Mutating a nanobody against a LysR substrate binding domain

The target is a LysR substrate binding domain from Eubacteriales. Its site combines strand, loop and the edge of a helix, and the binder is a 120-residue nanobody.

Target sequence: MLGEDSLALGFVCGDYEGAVNKVLVKQDKAYIVSKYTIDIDKLLQMQRIDYKSNYKSIEILNKCRNERYKENQHKGMFSGYIDFAWKLIDKGLGYTTCFLADEFKNKYNLELYSLLDSRGKNITRNTWFIYSKTKKFNKIEEEFIKFIQDKMISI

Starting nanobody: QVQLVESGGGLVQAGGSLRLSCAASGSVSISYFAGWYRQAPGKQREVVATSFTGRNTNYADSVKGRFTISRDNDKNTVDLQMNNLKPEDTADYYCRANPGLTRSGELDYWGQGTQVTVSS

The predicted pose of the binder on its target:
Amino acid sequence: MLGEDSLALGFVCGDYEGAVNKVLVKQDKAYIVSKYTIDIDKLLQMQRIDYKSNYKSIEILNKCRNERYKENQHKGMFSGYIDFAWKLIDKGLGYTTCFLADEFKNKYNLELYSLLDSRGKNITRNTWFIYSKTKKFNKIEEEFIKFIQDKMISI
Amino acid sequence: QVQLVESGGGLVQAGGSLRLSCAASGSVSISYFAGWYRQAPGKQREVVATSFTGRNTNYADSVKGRFTISRDNDKNTVDLQMNNLKPEDTADYYCRANPGLTRSGELDYWGQGTQVTVSS
């Protein structure tokens, strides 16, 4: 990966280490998704369907699974993109875990279970707007930064 | 309608025991996630014990070995057995249940609380 401070400003998912200011832009919550009501005690015995996702999301979900179940888990069946995973789940072929935005539409009317950490808090994936603490920004960049800051106040 | 009702709180001497019970009514399931939380005067609410389906239980360090959470899915209750109570355990105790989401959004239920006071 590139070194710290390689980004002047931008949007990142998950933690970014560097001399940057951060503004929270979006917070998605994790869910277990299945066709039918599931016996959570037997989740490790069910077919997990995996899908293409970014490294940070995979890391968060794997950490949560390992911590909560405290057992090694088999790799899931890889379905490619998440839309295909949902179709497979809708056919009753397994379950998945994924992050969903508040505005998500559950078109297959699938069962959703909040994925919680050991303290009962939602597992989240954060998207941050970051901008360098050290770079001098031009007028347009400064206005953009201010626009993002003002827009995210309501979050 | 009240969906979670705590009971069993009260005044107890240090070193004593209490059993808190949380009865979930009607459509509120405790089979996925339930937990006990507490809030002392002037402090933020903190987790005491959590129970996921099966034997996945977790405890705050301050109560490990003294408190035990248990569920009865048939009675739809979640209990907290508190032994060797200390004055610092004095707080309002709250039951929480999350039966999971069935469509969109999160369903999360809290009781009104039961007071526990531990005198020295």

Numbering is sequential along each chain, without an antibody scheme. All structures and binding effects here are computed, and none is measured.

At the start, the binder's CDR1 lies against target Ile40, Tyr113 and Leu116. CDR2 reaches target Asp41, Arg68 and Ser118, the framework meets target Arg119, and CDR3 touches target Leu112 and Gly120. Each step mutates the template, meaning the best design so far.

Step 1 is p.Asn56Tyr in CDR2, and predicted affinity rises. Like the asparagine, the tyrosine rests against target Arg68 and hydrogen bonds to its backbone. Binder Arg55 takes over from Gly54 in bonding to target Asp41, and binder Leu101 gains contact with target Tyr113. An aromatic ring plausibly offers the long arginine side chain a broader surface. This variant becomes the template.

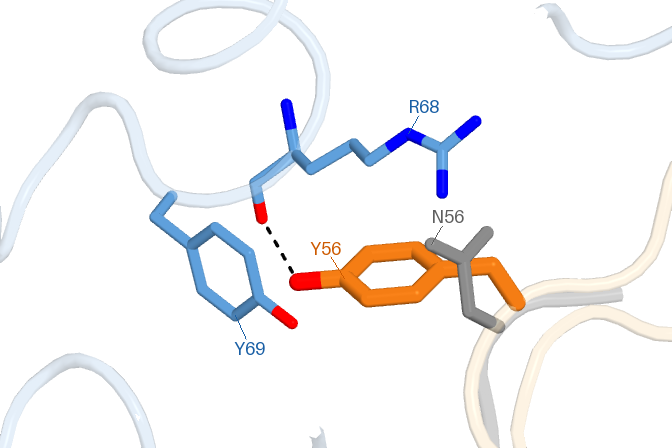
p.Asn56Tyr beside target Arg68 and Tyr69, with the old side chain gray, the new one orange and target residues blue. Only one of the repeated predictions is pictured each time, with dashes for its possible hydrogen bonds; the discussion ignores those that don't recur across predictions.

Step 2, p.Thr53Val + p.Arg55His in CDR2, leaves predicted binding essentially unchanged. Valine keeps threonine's contact with target Ile40 and touches Asp41, but has no hydroxyl to bond with it. Histidine gives up arginine's hold on that aspartate, while binder Gly54 recovers its backbone bond there, perhaps compensating. The template stays.

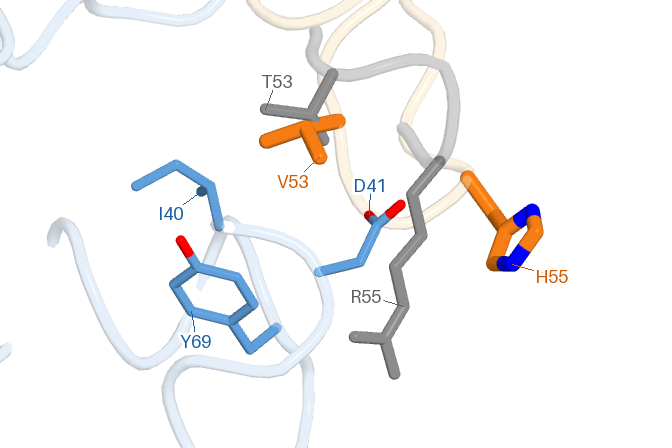
p.Thr53Val + p.Arg55His near target Ile40, Asp41 and Tyr69.

Step 3 combines p.Thr50Met + p.Phe52Asp + p.Leu101Phe + p.Glu106Tyr, and predicted affinity falls sharply. No reliable binding arrangement emerges. In the template, CDR2's Thr50 bonds to the target Ser118 backbone and Phe52 covers target Ile40 and Arg68. In CDR3, Leu101 lies on target Glu111 and Tyr113, and Glu106 bonds to target Ser114 and Asn122. The loss cannot be assigned to one mutation, and all are dropped.

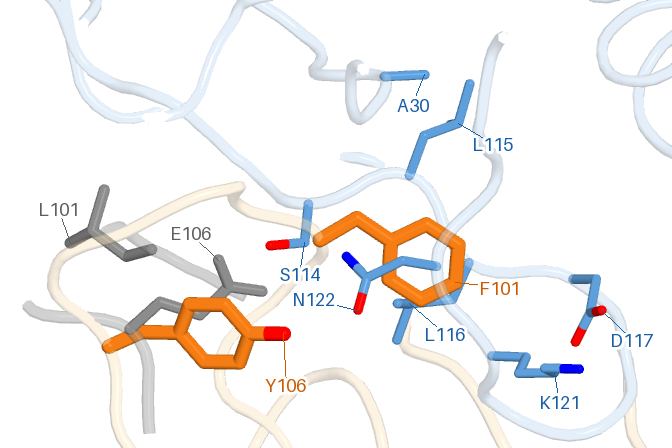
p.Leu101Phe + p.Glu106Tyr near target Ser114, Leu116 and Asn122, with the variant laid onto the template's pose.

With p.Tyr32Leu in CDR1, step 4 is expected to give a much weaker binder. The tyrosine sits against target Ile40 and Tyr113 and hydrogen bonds to the Ser114 backbone, whereas the leucine variant cannot be placed with confidence. Hydrophobicity alone seems insufficient, since leucine lacks both the ring and the hydroxyl. Tyr32 stays.

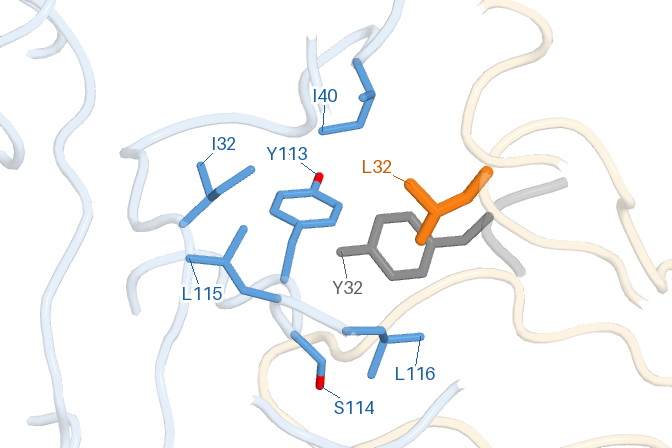
p.Tyr32Leu among target Ile40, Tyr113 and Ser114.

Step 5 tries p.Thr50Arg + p.Phe52Val in CDR2, and predicted binding is greatly reduced. The model finds no dependable pose to replace the one where Thr50 bonds to target Ser118 and Phe52 covers target Ile40 and Arg68. Crowding by arginine or lost surface with valine could each be responsible. Neither is kept.

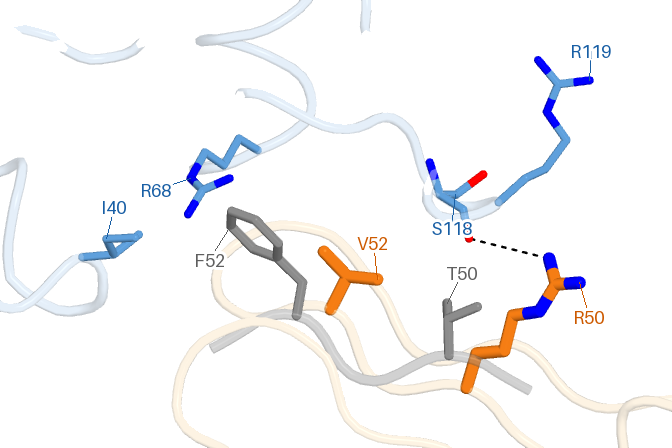
p.Thr50Arg + p.Phe52Val near target Ile40, Arg68, Ser118 and Arg119.

In step 6, p.Ser31His + p.Thr53Ser + p.Gly54Ser + p.Arg55Gly, predicted affinity rises substantially. Positions 31 in CDR1 and 54 in CDR2 previously made no lasting contact. Now His31 hydrogen bonds to target Asp41, while Ser54 bonds to the target Arg68 backbone and touches Tyr69 and Lys70. Ser53 retains a bond to target Asp41, and Gly55 leaves it. Binder Tyr32 also reaches target Tyr69, and binder Tyr56 extends to target Glu67 and Ser118. The loops appear to fit more broadly, though credit belongs to the set, which enters the template.

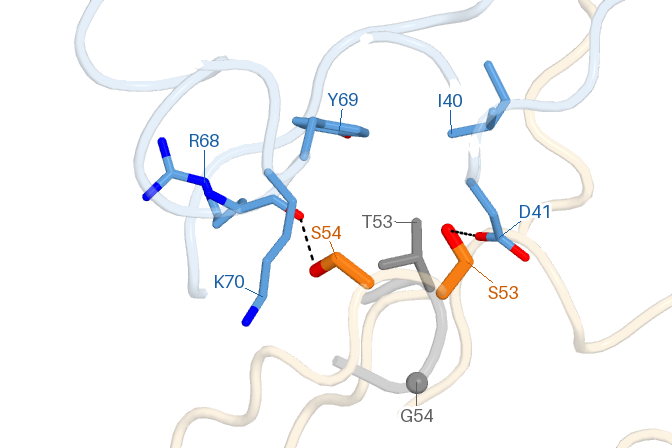
p.Thr53Ser + p.Gly54Ser near target Asp41, Arg68, Tyr69 and Lys70, with the old binder laid onto the new pose.

Step 7 is the reversion p.Tyr56Asn, and predicted affinity falls steeply. Asparagine bonds to the target Arg68 backbone but lacks the ring's packing across Glu67, Arg68 and Ser118. Binder Tyr32, Asn58 and Thr102 also lose contacts. Together with step 1, this suggests that broad coverage matters more here than a backbone bond alone. Tyr56 is retained.

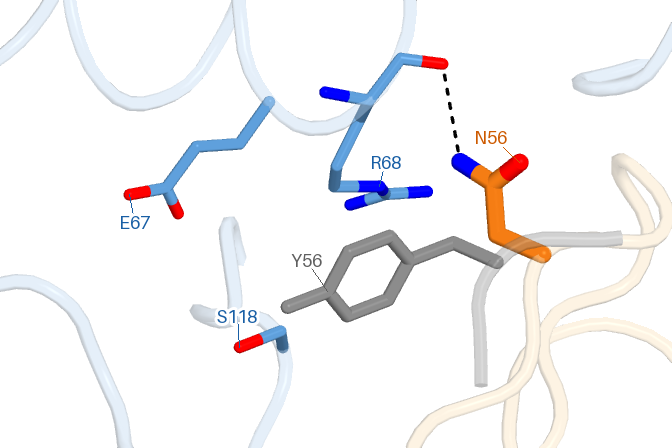
p.Tyr56Asn beside target Glu67, Arg68 and Ser118.

Step 8, p.Phe52Leu, is expected to be a far weaker binder. The template's phenylalanine nestles among target Arg68, Tyr69, Leu116 and Ser118, and with leucine the pose becomes uncertain. This isolated mutation suggests that the spot needs a large, flat ring, consistent with steps 3 and 5. Phe52 stays.

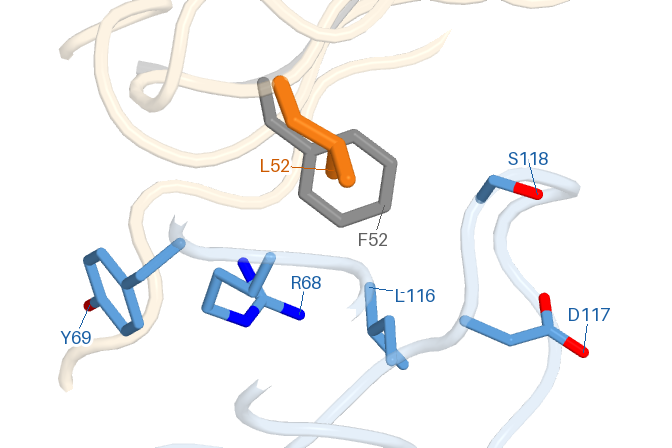
p.Phe52Leu among target Arg68, Tyr69, Leu116 and Ser118.

For step 9, p.Phe52Asp + p.Ser54Ala + p.Tyr56Ser + p.Leu101Gly, predicted binding is strongly reduced. Asp52 trades the ring's packing for a salt bridge with target Arg68, and Ala54 touches that arginine without serine's hydrogen bond. Ser56 only grazes target Ser118, and Gly101 hardly reaches target Glu111 and Tyr113. The new charge pair apparently cannot repay so much lost surface, and the set is discarded.

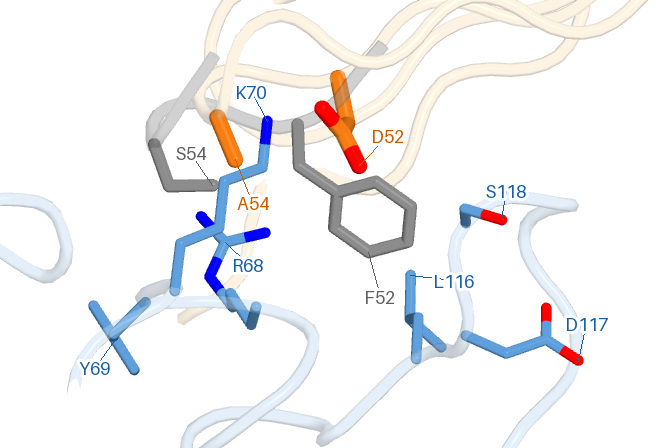
p.Phe52Asp + p.Ser54Ala near target Arg68, Tyr69 and Leu116.

Step 10 makes p.Ser54Leu, and predicted affinity holds about level. Leucine gives up the bond to the target Arg68 backbone and leans on Asp41 and Tyr69. Binder Tyr32 shifts from target Tyr69 and Tyr113 toward Ser114. Serine's bond therefore seems replaceable by packing, but the template keeps Ser54.

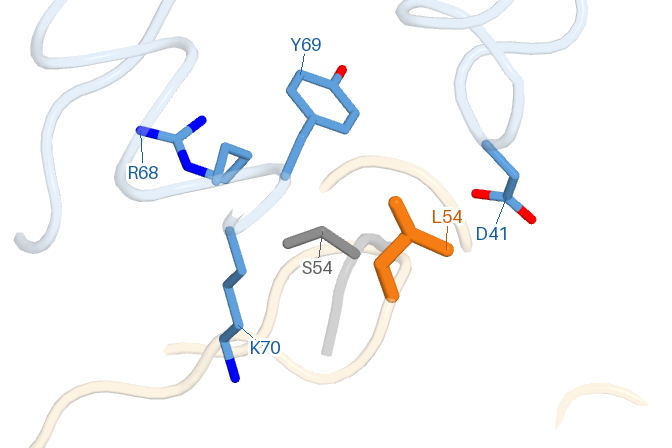
p.Ser54Leu near target Asp41, Arg68, Tyr69 and Lys70.

Step 11 brings p.Ser54Met + p.Asn58Gly + p.Arg96Phe + p.Leu101Lys, and predicted affinity falls a long way. Met54 moves toward target Ile40, Asp41 and Leu44, and Lys101 forms a salt bridge with target Glu111. However, Gly58 in CDR2 loses the bond to the target Ser118 backbone, and Phe96 in CDR3 touches target Gly120 without arginine's backbone bond. Those lost bonds may outweigh the gains, although neither is tested alone. The template stands.

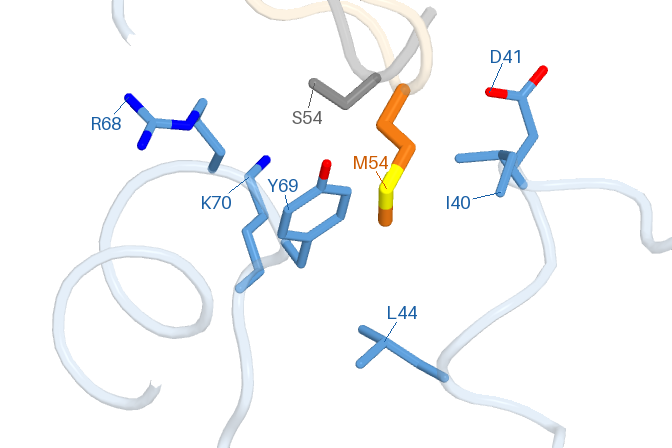
p.Ser54Met near target Ile40, Asp41, Leu44 and Tyr69.

With step 12, p.Tyr56Asp + p.Arg96Gly, predicted binding is reduced. Aspartate pairs with the charge of target Arg68 but no longer covers Glu67 or Ser118, and glycine loses arginine's bond to the target Gly120 backbone. Either loss may contribute, and the salt bridge does not appear to offset them. Both mutations are dropped.

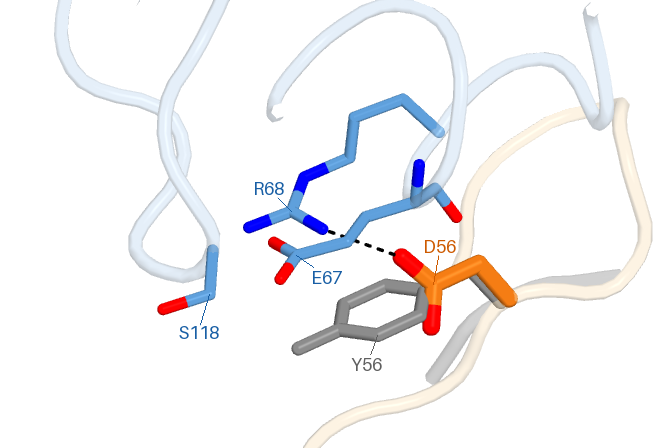
p.Tyr56Asp beside target Glu67, Arg68 and Ser118.

Step 13, p.Arg103Asn + p.Leu107Asn in CDR3, is expected to be a stronger binder. Asn103 replaces arginine's salt bridge to target Glu111 with a hydrogen bond. Asn107 bonds to target Ser114, where leucine had no consistent partner, while binder Thr102 loses some packing. Compact amides may suit this polar strand edge, though their contributions are not separated. The template takes both.

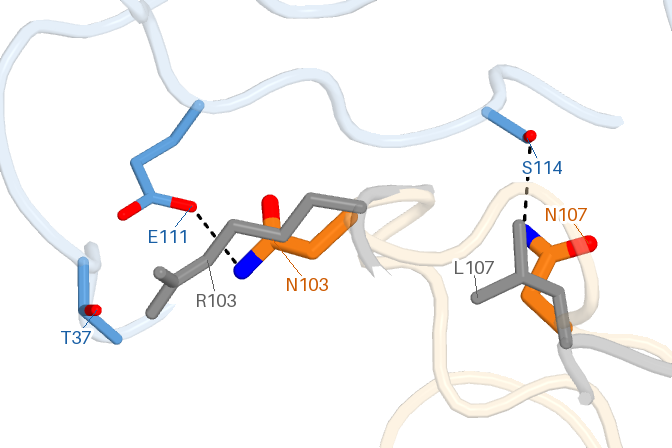
p.Arg103Asn + p.Leu107Asn near target Glu111 and Ser114.

Step 14 applies p.Ser53Asp + p.Ser54Arg + p.Gly100Gln + p.Leu101Tyr, and predicted affinity falls sharply. No convincing complex is modelled. In the template, Ser53 brushes target Asp41, Ser54 touches target Lys70, Gly100 pairs backbones with target Ser114, and Leu101 rests on target Glu111 and Tyr113. Like charges could repel in CDR2, or added bulk could disturb CDR3. None is carried forward.

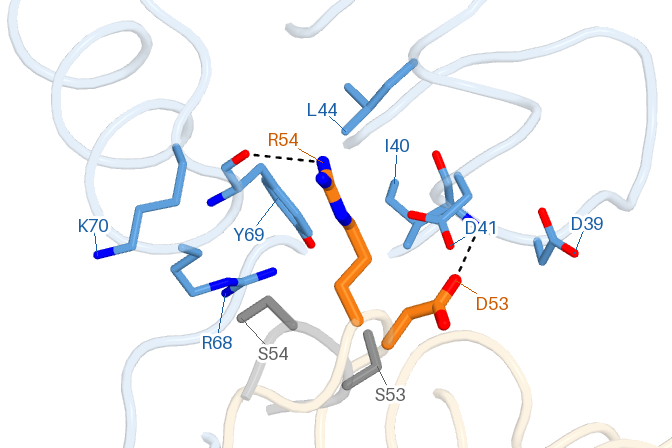
p.Ser53Asp + p.Ser54Arg near target Asp41, Arg68 and Lys70.

In step 15, p.Tyr32Trp + p.Phe33His + p.Leu101Tyr + p.Asn103Tyr, predicted binding is greatly reduced. The variant has no trustworthy placement. It alters Tyr32's fit against target Ile40, Tyr69 and Tyr113, Phe33's against target Leu116 and Gly120, and both CDR3 residues beside target Glu111. Larger rings may crowd the site, but the cause is unresolved. The template is kept.

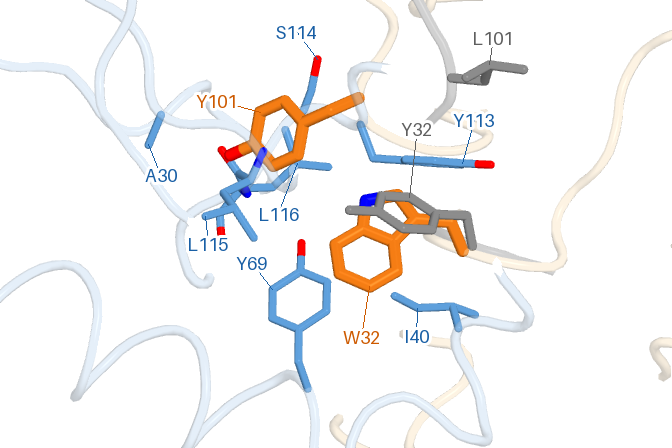
p.Tyr32Trp + p.Leu101Tyr near target Ile40, Tyr69 and Tyr113, with the variant laid onto the template's pose.

The best design comes from step 13 and carries p.Ser31His + p.Thr53Ser + p.Gly54Ser + p.Arg55Gly + p.Asn56Tyr + p.Arg103Asn + p.Leu107Asn. It is expected to be a much stronger binder than the start, and its interface is modelled with confidence.

Final nanobody: QVQLVESGGGLVQAGGSLRLSCAASGSVSIHYFAGWYRQAPGKQREVVATSFSSGYTNYADSVKGRFTISRDNDKNTVDLQMNNLKPEDTADYYCRANPGLTNSGENDYWGQGTQVTVSS

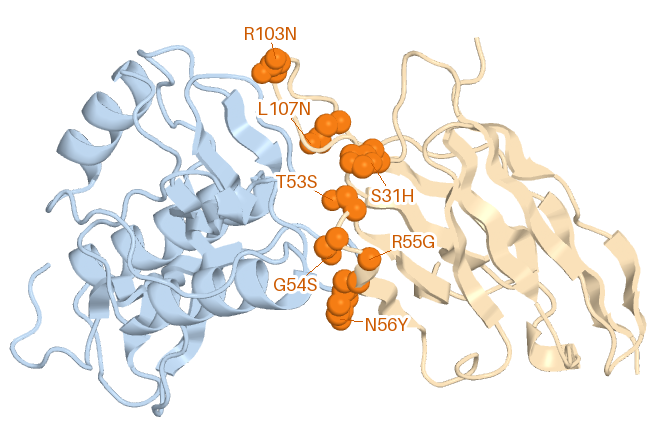
The final complex, with the target pale blue, the binder pale orange and side chains that differ from the start as orange spheres.

Against this target, the predictions most clearly favor three binder aromatics: Tyr32 against target Ile40, Tyr69 and Tyr113, Phe52 against target Arg68, Tyr69 and Leu116, and Tyr56 across target Glu67, Arg68 and Ser118. Around them, with evidence only from grouped mutations, they favor polar binder residues: His31 for target Asp41, Asn103 for target Glu111, Asn107 for target Ser114, and Thr50 and Arg96 for the backbone of the target's Ser118 to Gly120 loop. Binder position 54 accepts serine or leucine, and Leu101 is worth keeping, although it is never changed alone. The predictions argue against replacing the three rings with smaller side chains, even in variants that gain a salt bridge in return.